Researcher: The target is a bacterial cupin type-2 domain-containing protein.

Target sequence: MEVIPRNPEAATEILPGVFKTPKVKTDALEVLELEIMPGAALDPHDMPCFVTFFAIEGTGTFTYGDRVVTVPAGDMVRANTGTERFWANRGTTKLRLLVVKSLGEK

Starting minibinder: MEALRRYLRRRLNFLSDAAIERFFSTLVSKLAALIRANGGNVTGRDIDRFLMKLIDDYDSVVR

Structure prediction before any mutation:
């Protein structure tokens, strides 16, 4: 049994207004937090693994292929491989996401 | 810094040129800030370690 603290001091700004905080990495699973400031976004990208997102705080805009959806805190998004996607924060408050990458499963 | 851009294109070859260029610009900006914060007193090894950590962190988000 392991408790993994939030640890915001470990955050790295990987793009303007986009911060990554590590939580867990094993052969089968990687868990991290993404924090996206108002007006910030990732660029369109595909993922070679299945990813589950949970909105901890704020409201995000998730683009997945042709679809654009608004995801408020408390909602979860599950994204398959093979489709270009990205998160954006088009609101006025911080967006915080838990990101779970399924490295060994579909 | 052309060698760094070339490295990023090889390592992150699944991303668009626009995405790679935006990340490259972020790396350059962060490196400049690191050098200024240390009065220009940063070794090549320090620079390599700094850049590789940032690249690894970005890679984990987009891969």
């Amino acid at each position: 049994m392991e408790v993994i603290p939030r640890n915001p001091e470990a955050a790295t700004e990987i793009l303007p207004g986009v911060f990554k905080t590590p939580k867990v990495k094993t052969d089968a699973l990687e868990v991290l937090e993404l924090e996206i400031m108002p007006g910030a976004a990732l660029d369109p990208h595909d993922m070679p693994c299945f990813v589950t997102f949970f909105a901890i705080e704020g409201t995000g805009t998730f683009t997945y292929g042709d679809r654009v959806v608004t995801v408020p805190a408390g909602d979860m998004v599950r994204a398959n491989t093979g489709t270009e996607r990205f998160w954006a924060n088009r609101g006025t408050t911080k967006l915080r996401l838990l990101v779970v990458k399924s490295l060994g499963e579909k | 810094m052309e060698a760094l851009r070339r490295y990023l294109r090889r390592r992150l070859n699944f991303l668009s040129d626009a995405a790679i260029e935006r990340f490259f610009s972020t790396l350059v900006s962060k490196l400049a800030a690191l050098i200024r914060a240390n009065g220009g007193n940063v070794t090549g090894r320090d620079i390599d370690r700094f850049l590789m950590k940032l690249i690894d962190d970005y890679d984990s988000v987009v891969r």

Modeller: All structures and binding outcomes here are predicted from modelled complexes, not measured.

Researcher: Is T26H+A33E+L34W predicted to improve, impair or maintain binding? Binder Thr26 rests on target Leu15; the other two have no lasting contact.

Modeller: It likely improves binding and becomes the current lead. His26 lies along target Glu13 to Pro16, hydrogen-bonding to the backbone of Glu13 and Leu15. Binder Glu33 and Trp34 make no steady contact, so the histidine is the plausible contributor, though it isn't tested alone.

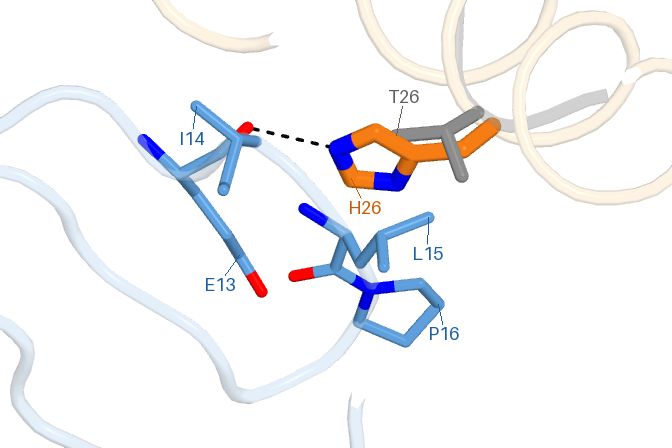
T26H beside target Glu13 to Pro16, with the old side chain gray, the new orange and the target blue. Throughout, dashed lines are the polar contacts of just the one model drawn; the text goes by what most predictions agree on, which may be fewer bonds.

Researcher: True or false: A19Y+Y58R+S60L strengthens predicted binding. Ala19 touches target Asp43, Tyr58 covers target Ile14 and Leu15, and Ser60 hydrogen-bonds to target Lys20 and Lys101.

Modeller: False; predicted binding is far weaker, with no reliable placement. Putting a charge on a hydrophobic patch and removing serine's hydroxyl could both hurt.

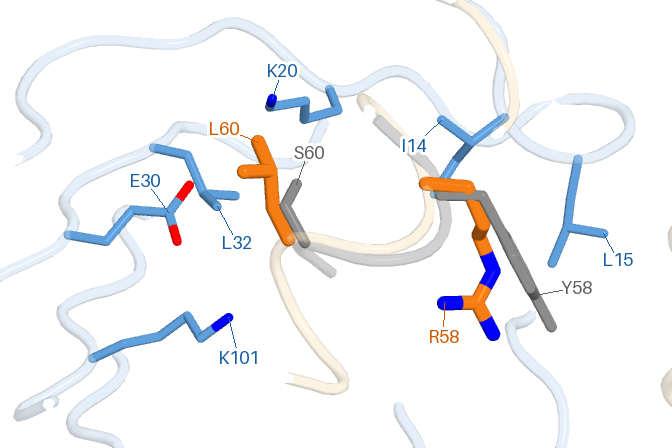
S60L and Y58R overlaid near target Ile14, Leu15, Lys20 and Lys101.

Researcher: Which is predicted to bind more tightly, R22H+V62L+R63D or the current lead? Arg22 contacts target Leu15 and Ala41 and salt-bridges Asp43. Val62 touches target His45, and Arg63 meets target Pro48 and Lys101.

Modeller: Neither; the predictions look equivalent, so the lead stays. His22 hydrogen-bonds to target Asp43, perhaps replacing the salt bridge adequately. Leu62 keeps its contact, while Asp63 only grazes the target.

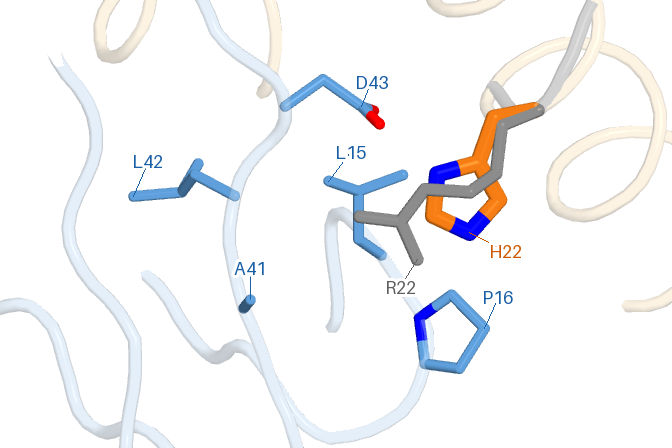
R22H beside target Leu15, Ala41 and Asp43.

Researcher: What does R22I+K30V+Y58Q do? Arg22 and Lys30 pair with target Asp43 and Glu13, and Tyr58 covers target Ile14 and Leu15.

Modeller: It likely impairs binding severely, leaving no credible pose. Both salt bridges and the aromatic ring go together, so the blame can't be divided.

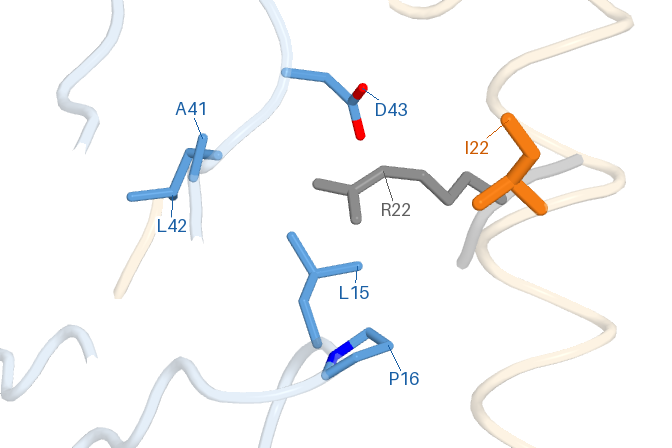
R22I overlaid near target Leu15, Ala41 and Asp43.

Researcher: Is it true that L15K+A19M+F23Y strengthens modelled binding? Binder Leu15, Ala19 and Phe23 touch target His45, Asp43 and Leu15, respectively.

Modeller: No, modelled binding is much weaker. Lys15 gains a salt bridge to target Asp46 and Met19 still meets Asp43, but Tyr23 hardly reaches the target and binder Arg22 loses its packing and its bond to target Ala41. The new charge pair apparently cannot compensate.

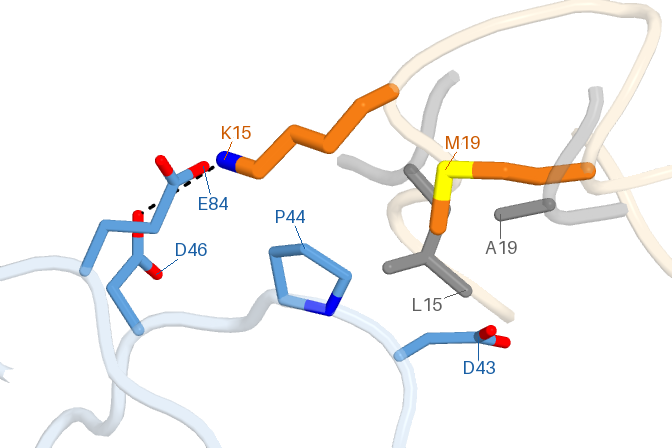
L15K and A19M near target Asp43 and Asp46, with the earlier binder overlaid.

Researcher: Compare F14N+F23V+V62I with the lead. Binder Phe14 has no steady contact, Phe23 rests on target Leu15, and Val62 on target His45.

Modeller: They are predicted to bind alike, and the lead stands. Asn14 hydrogen-bonds to the backbone of target Asp46, possibly offsetting Val23's fainter contact. Ile62 still meets target His45.

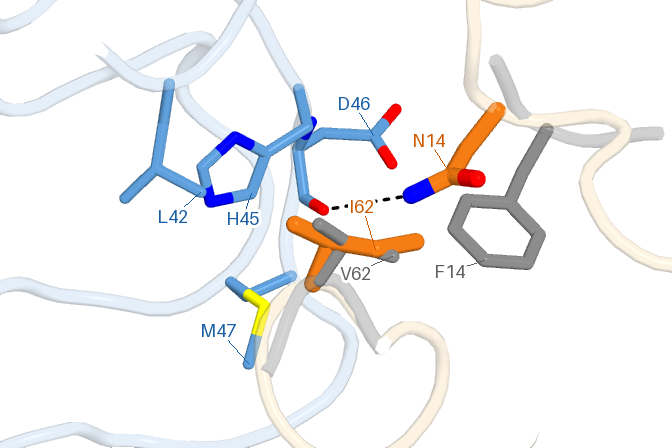
V62I and F14N near target His45 and Asp46.

Researcher: Estimate the effect of K53H+L54H+D57A. All three contact target Thr12; Leu54 also touches target Ile14, and Asp57 salt-bridges target Lys20.

Modeller: Binding likely improves, making this the current lead. His53 keeps a hydrogen bond to target Thr12, His54 and Ala57 sit against it, and binder Phe23 reaches target Ile14. The salt bridge seems dispensable, but the contacts don't explain the gain.

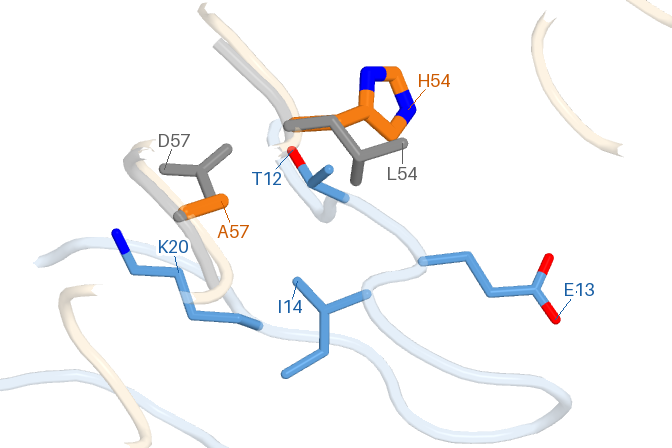
D57A and L54H beside target Thr12, Ile14 and Lys20.

Researcher: True or false: F23Y+Y58A+R63H tightens computed binding. Both aromatics cover target Ile14 and Leu15, and Arg63's backbone bonds to target Lys101.

Modeller: False; expected binding collapses, with no dependable pose. Alanine removes a ring from that patch and tyrosine brings a hydroxyl to it, probably spoiling the hydrophobic fit.

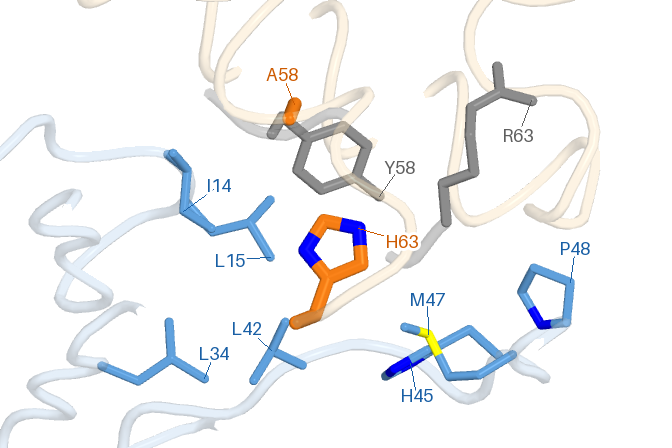
R63H and Y58A overlaid near target Ile14, Leu15 and Pro48.

Researcher: Which is expected to hold better, F23W+K30Y+H53Q or the lead? Phe23 lies on target Ile14 and Leu15, Lys30 pairs with target Glu13, and His53 bonds to target Thr12.

Modeller: The lead, by a wide predicted margin; the mutant has no convincing placement. Tryptophan may be too bulky, and tyrosine cannot replace lysine's charge.

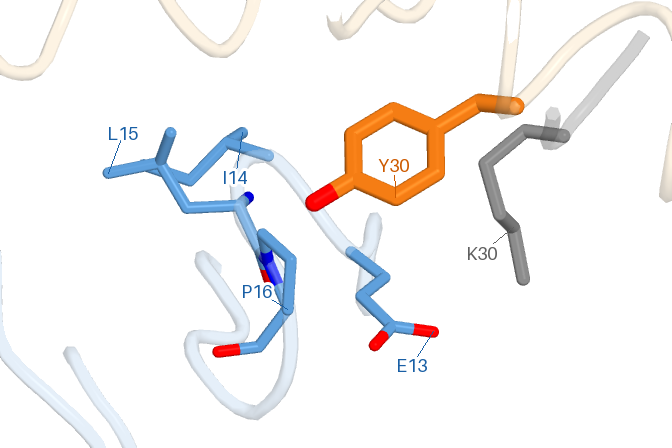
K30Y beside target Glu13 to Pro16.

Researcher: How does L15N+F23R+K30R fare? Binder Leu15 brushes target His45, Phe23 covers target Ile14 and Leu15, and Lys30 pairs with target Glu13.

Modeller: It likely impairs binding greatly, and the pose is uncertain. Arg30 preserves the charge, so suspicion falls more on losing the hydrophobic side chains, especially with Arg23 facing a nonpolar patch.

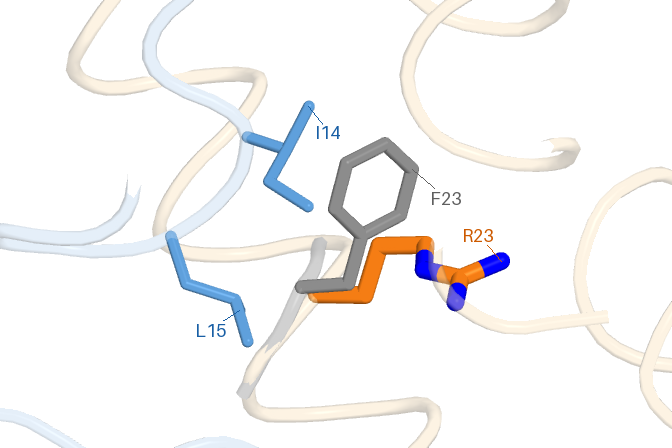
F23R overlaid near target Ile14 and Leu15.

Researcher: True or false: L8V+S29R+D46E strengthens modelled binding. None of these binder residues steadily touches the target.

Modeller: True, predicted binding improves, and this becomes the current lead. Arg29 just grazes target Pro16, binder Val8 and Glu46 make no lasting contact, and Phe23 loses target Ile14. The contacts offer no explanation.

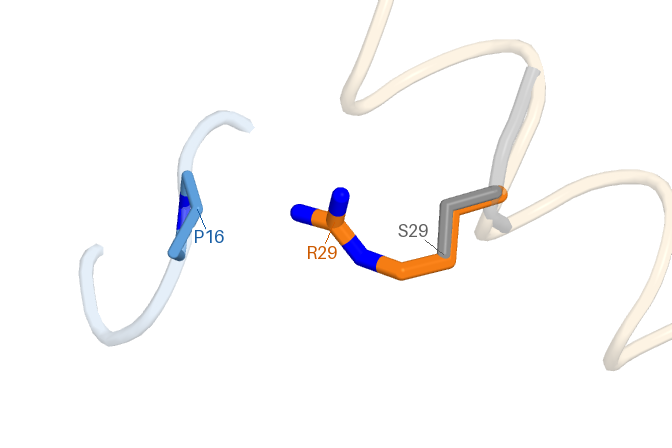
S29R near target Pro16.

Researcher: Compare L15M+A19G+H54R with the lead. The original binder residues touch target His45, Asp43 and Thr12, respectively.

Modeller: The lead is predicted to bind better. Met15 keeps its contact and Arg54 adds a bond to target Glu13's backbone, but Gly19 scarcely meets Asp43, and His26 loses its bond to target Leu15. Glycine may also loosen the second helix.

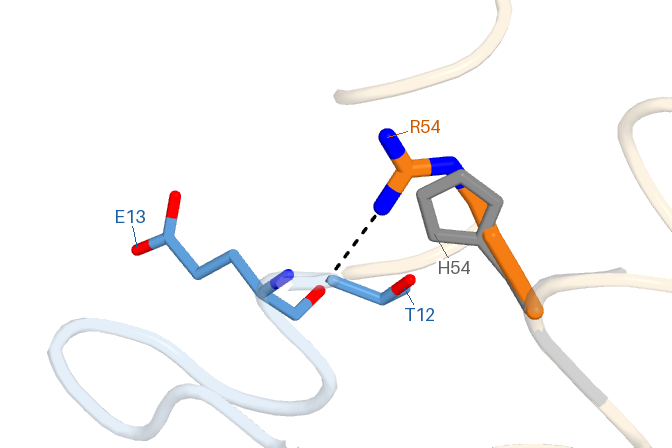
H54R beside target Thr12 and Glu13.

Researcher: Does K30M+S60N+R63V help, hurt or change nothing? Lys30 pairs with target Glu13, Ser60 bonds to target Lys20, and the backbones of Ser60 and Arg63 bond to target Lys101.

Modeller: It likely hurts badly. Asn60 adds a hydrogen bond to target Glu30 and Val63 rests on target Pro48, but Met30 loses the salt bridge and His26 its bond to target Leu15. Those losses along the strand may dominate.

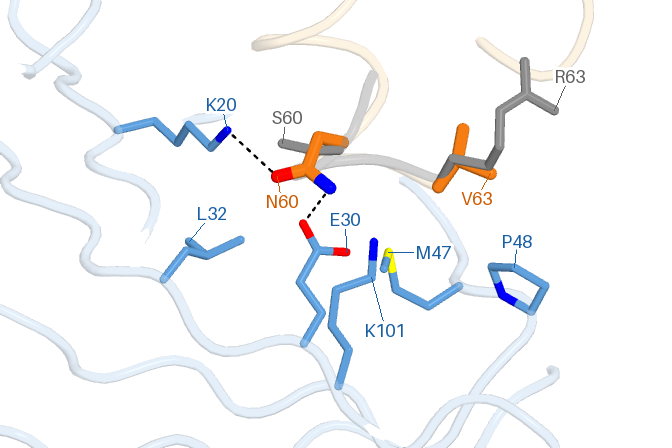
S60N and R63V near target Lys20, Glu30, Pro48 and Lys101.

Researcher: Is it true that L15R+R22Q+A57V strengthens computed binding? Binder Leu15 touches target His45, Arg22 pairs with target Asp43, and Ala57 meets target Thr12.

Modeller: No, predicted binding falls sharply, without a trustworthy pose. Glutamine gives up the salt bridge, but the tolerated His22 mutant did too, so Arg15 or the bulkier Val57 may share responsibility.

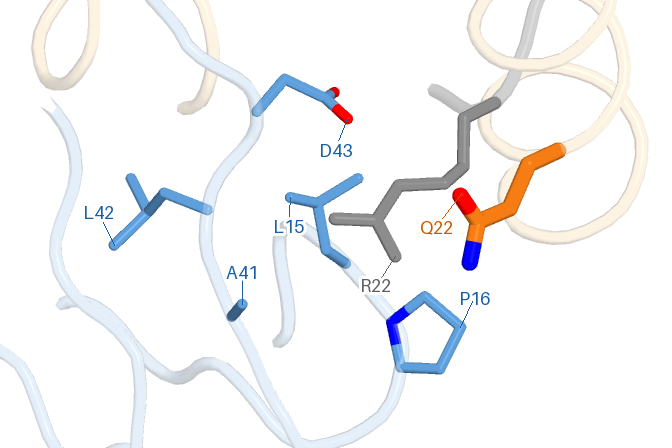
R22Q beside target Leu15, Ala41 and Asp43.

Researcher: Which is expected to bind more tightly, F23L+H54Q+S60N or the lead? Phe23 touches target Leu15, His54 target Thr12, and Ser60 target Lys20 and Lys101.

Modeller: The lead, according to the prediction. Leu23 keeps its contact and Asn60 again adds target Glu30, while Gln54 only skims Thr12. Looser packing there may outweigh the extra hydrogen bond.

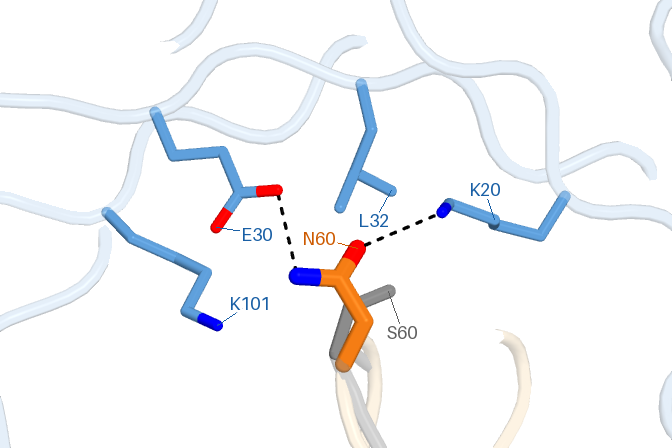
S60N beside target Lys20, Glu30 and Lys101.

Researcher: Estimate the effect of R9K+R29S+D59E. Only Arg29 reaches the target, brushing Pro16.

Modeller: It likely maintains binding, so the lead is kept. None of the new residues makes steady contact, suggesting that Arg29's light touch matters little.

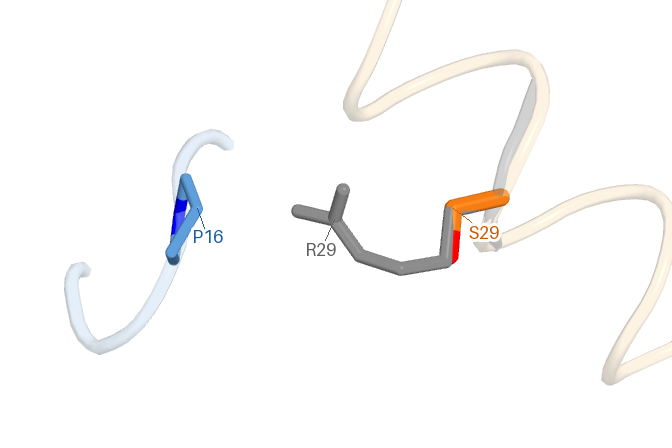
R29S near target Pro16.

Researcher: True or false: L15V+A19P+S60T strengthens predicted binding. Binder Leu15 touches target His45, Ala19 target Asp43, and Ser60 target Lys20 and Lys101.

Modeller: False; modelled binding weakens. Pro19 keeps its contact, but Val15 seems too short to reach target His45. Thr60 loses the bond to target Lys20 despite its hydroxyl, perhaps because branching changes its orientation.

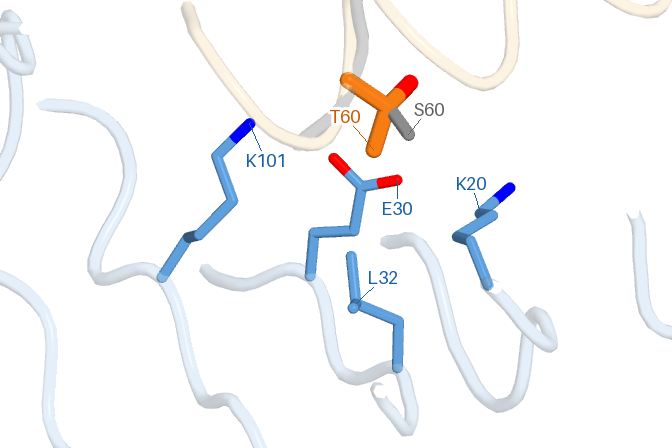
S60T beside target Lys20 and Lys101.

Researcher: Compare H53E+S60R+V61I with the lead. His53 bonds to target Thr12, Ser60 to target Lys20 and Lys101, and Val61 nestles among target Ile14, Lys20, Leu32 and Leu34.

Modeller: The lead is predicted to bind far better. Ile61 keeps those contacts, but Glu53 lets go of target Thr12. Arg60 pairs with target Glu30 yet sits close to Lys25 and Lys101, where repulsion probably costs it.

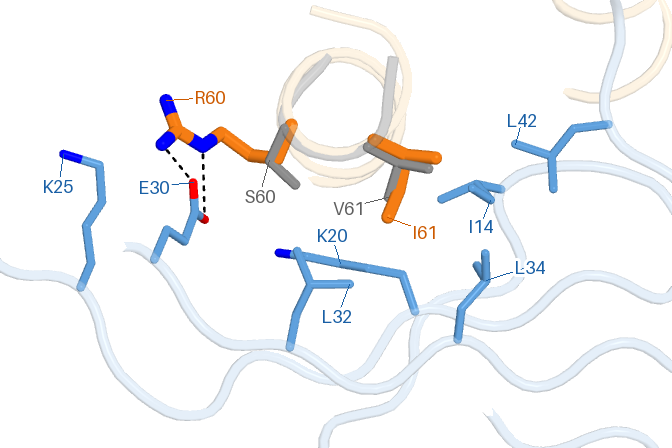
V61I and S60R among target Ile14, Lys20, Lys25, Glu30, Leu32 and Leu34.

Researcher: Which design comes out best overall?

Modeller: The one combining T26H+A33E+L34W, K53H+L54H+D57A and L8V+S29R+D46E. It is predicted to bind far better than the start, with a confidently modelled interface.

Final sequence: MEALRRYVRRRLNFLSDAAIERFFSHLVRKLAEWIRANGGNVTGREIDRFLMHHIDAYDSVVR

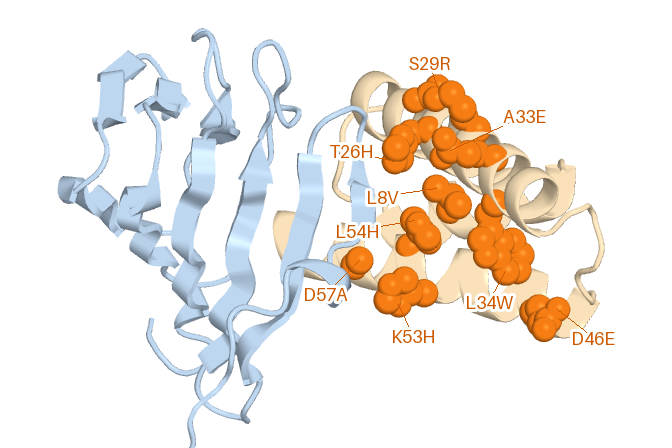
The final complex, with the target pale blue, the binder pale orange and side chains changed from the start as orange spheres.

Researcher: What does this target want from a binder?

Modeller: The predictions favor hydrophobic cover for target Ile14 and Leu15, supplied by binder Phe23, Tyr58 and Val61, with His26 hydrogen-bonding to that strand's backbone. Around this core, they favor Lys30 opposite target Glu13 and Arg22, or perhaps histidine, opposite target Asp43. Histidines at binder positions 53 and 54 and alanine at 57 suit target Thr12, while small Ala19 and Ser60 fit against target Asp43 and Lys20. Aliphatic residues at binder positions 15 and 62 suit target His45, with leucine preferred at 15.

They disfavor polar or larger replacements for Phe23, removing Tyr58's ring, and positive charge at binder position 60. Every mutant replacing binder Leu15, Ala19, Lys30, Tyr58 or Ser60 fares worse in the predictions, though the substitutions always come in groups, so each preference remains an inference.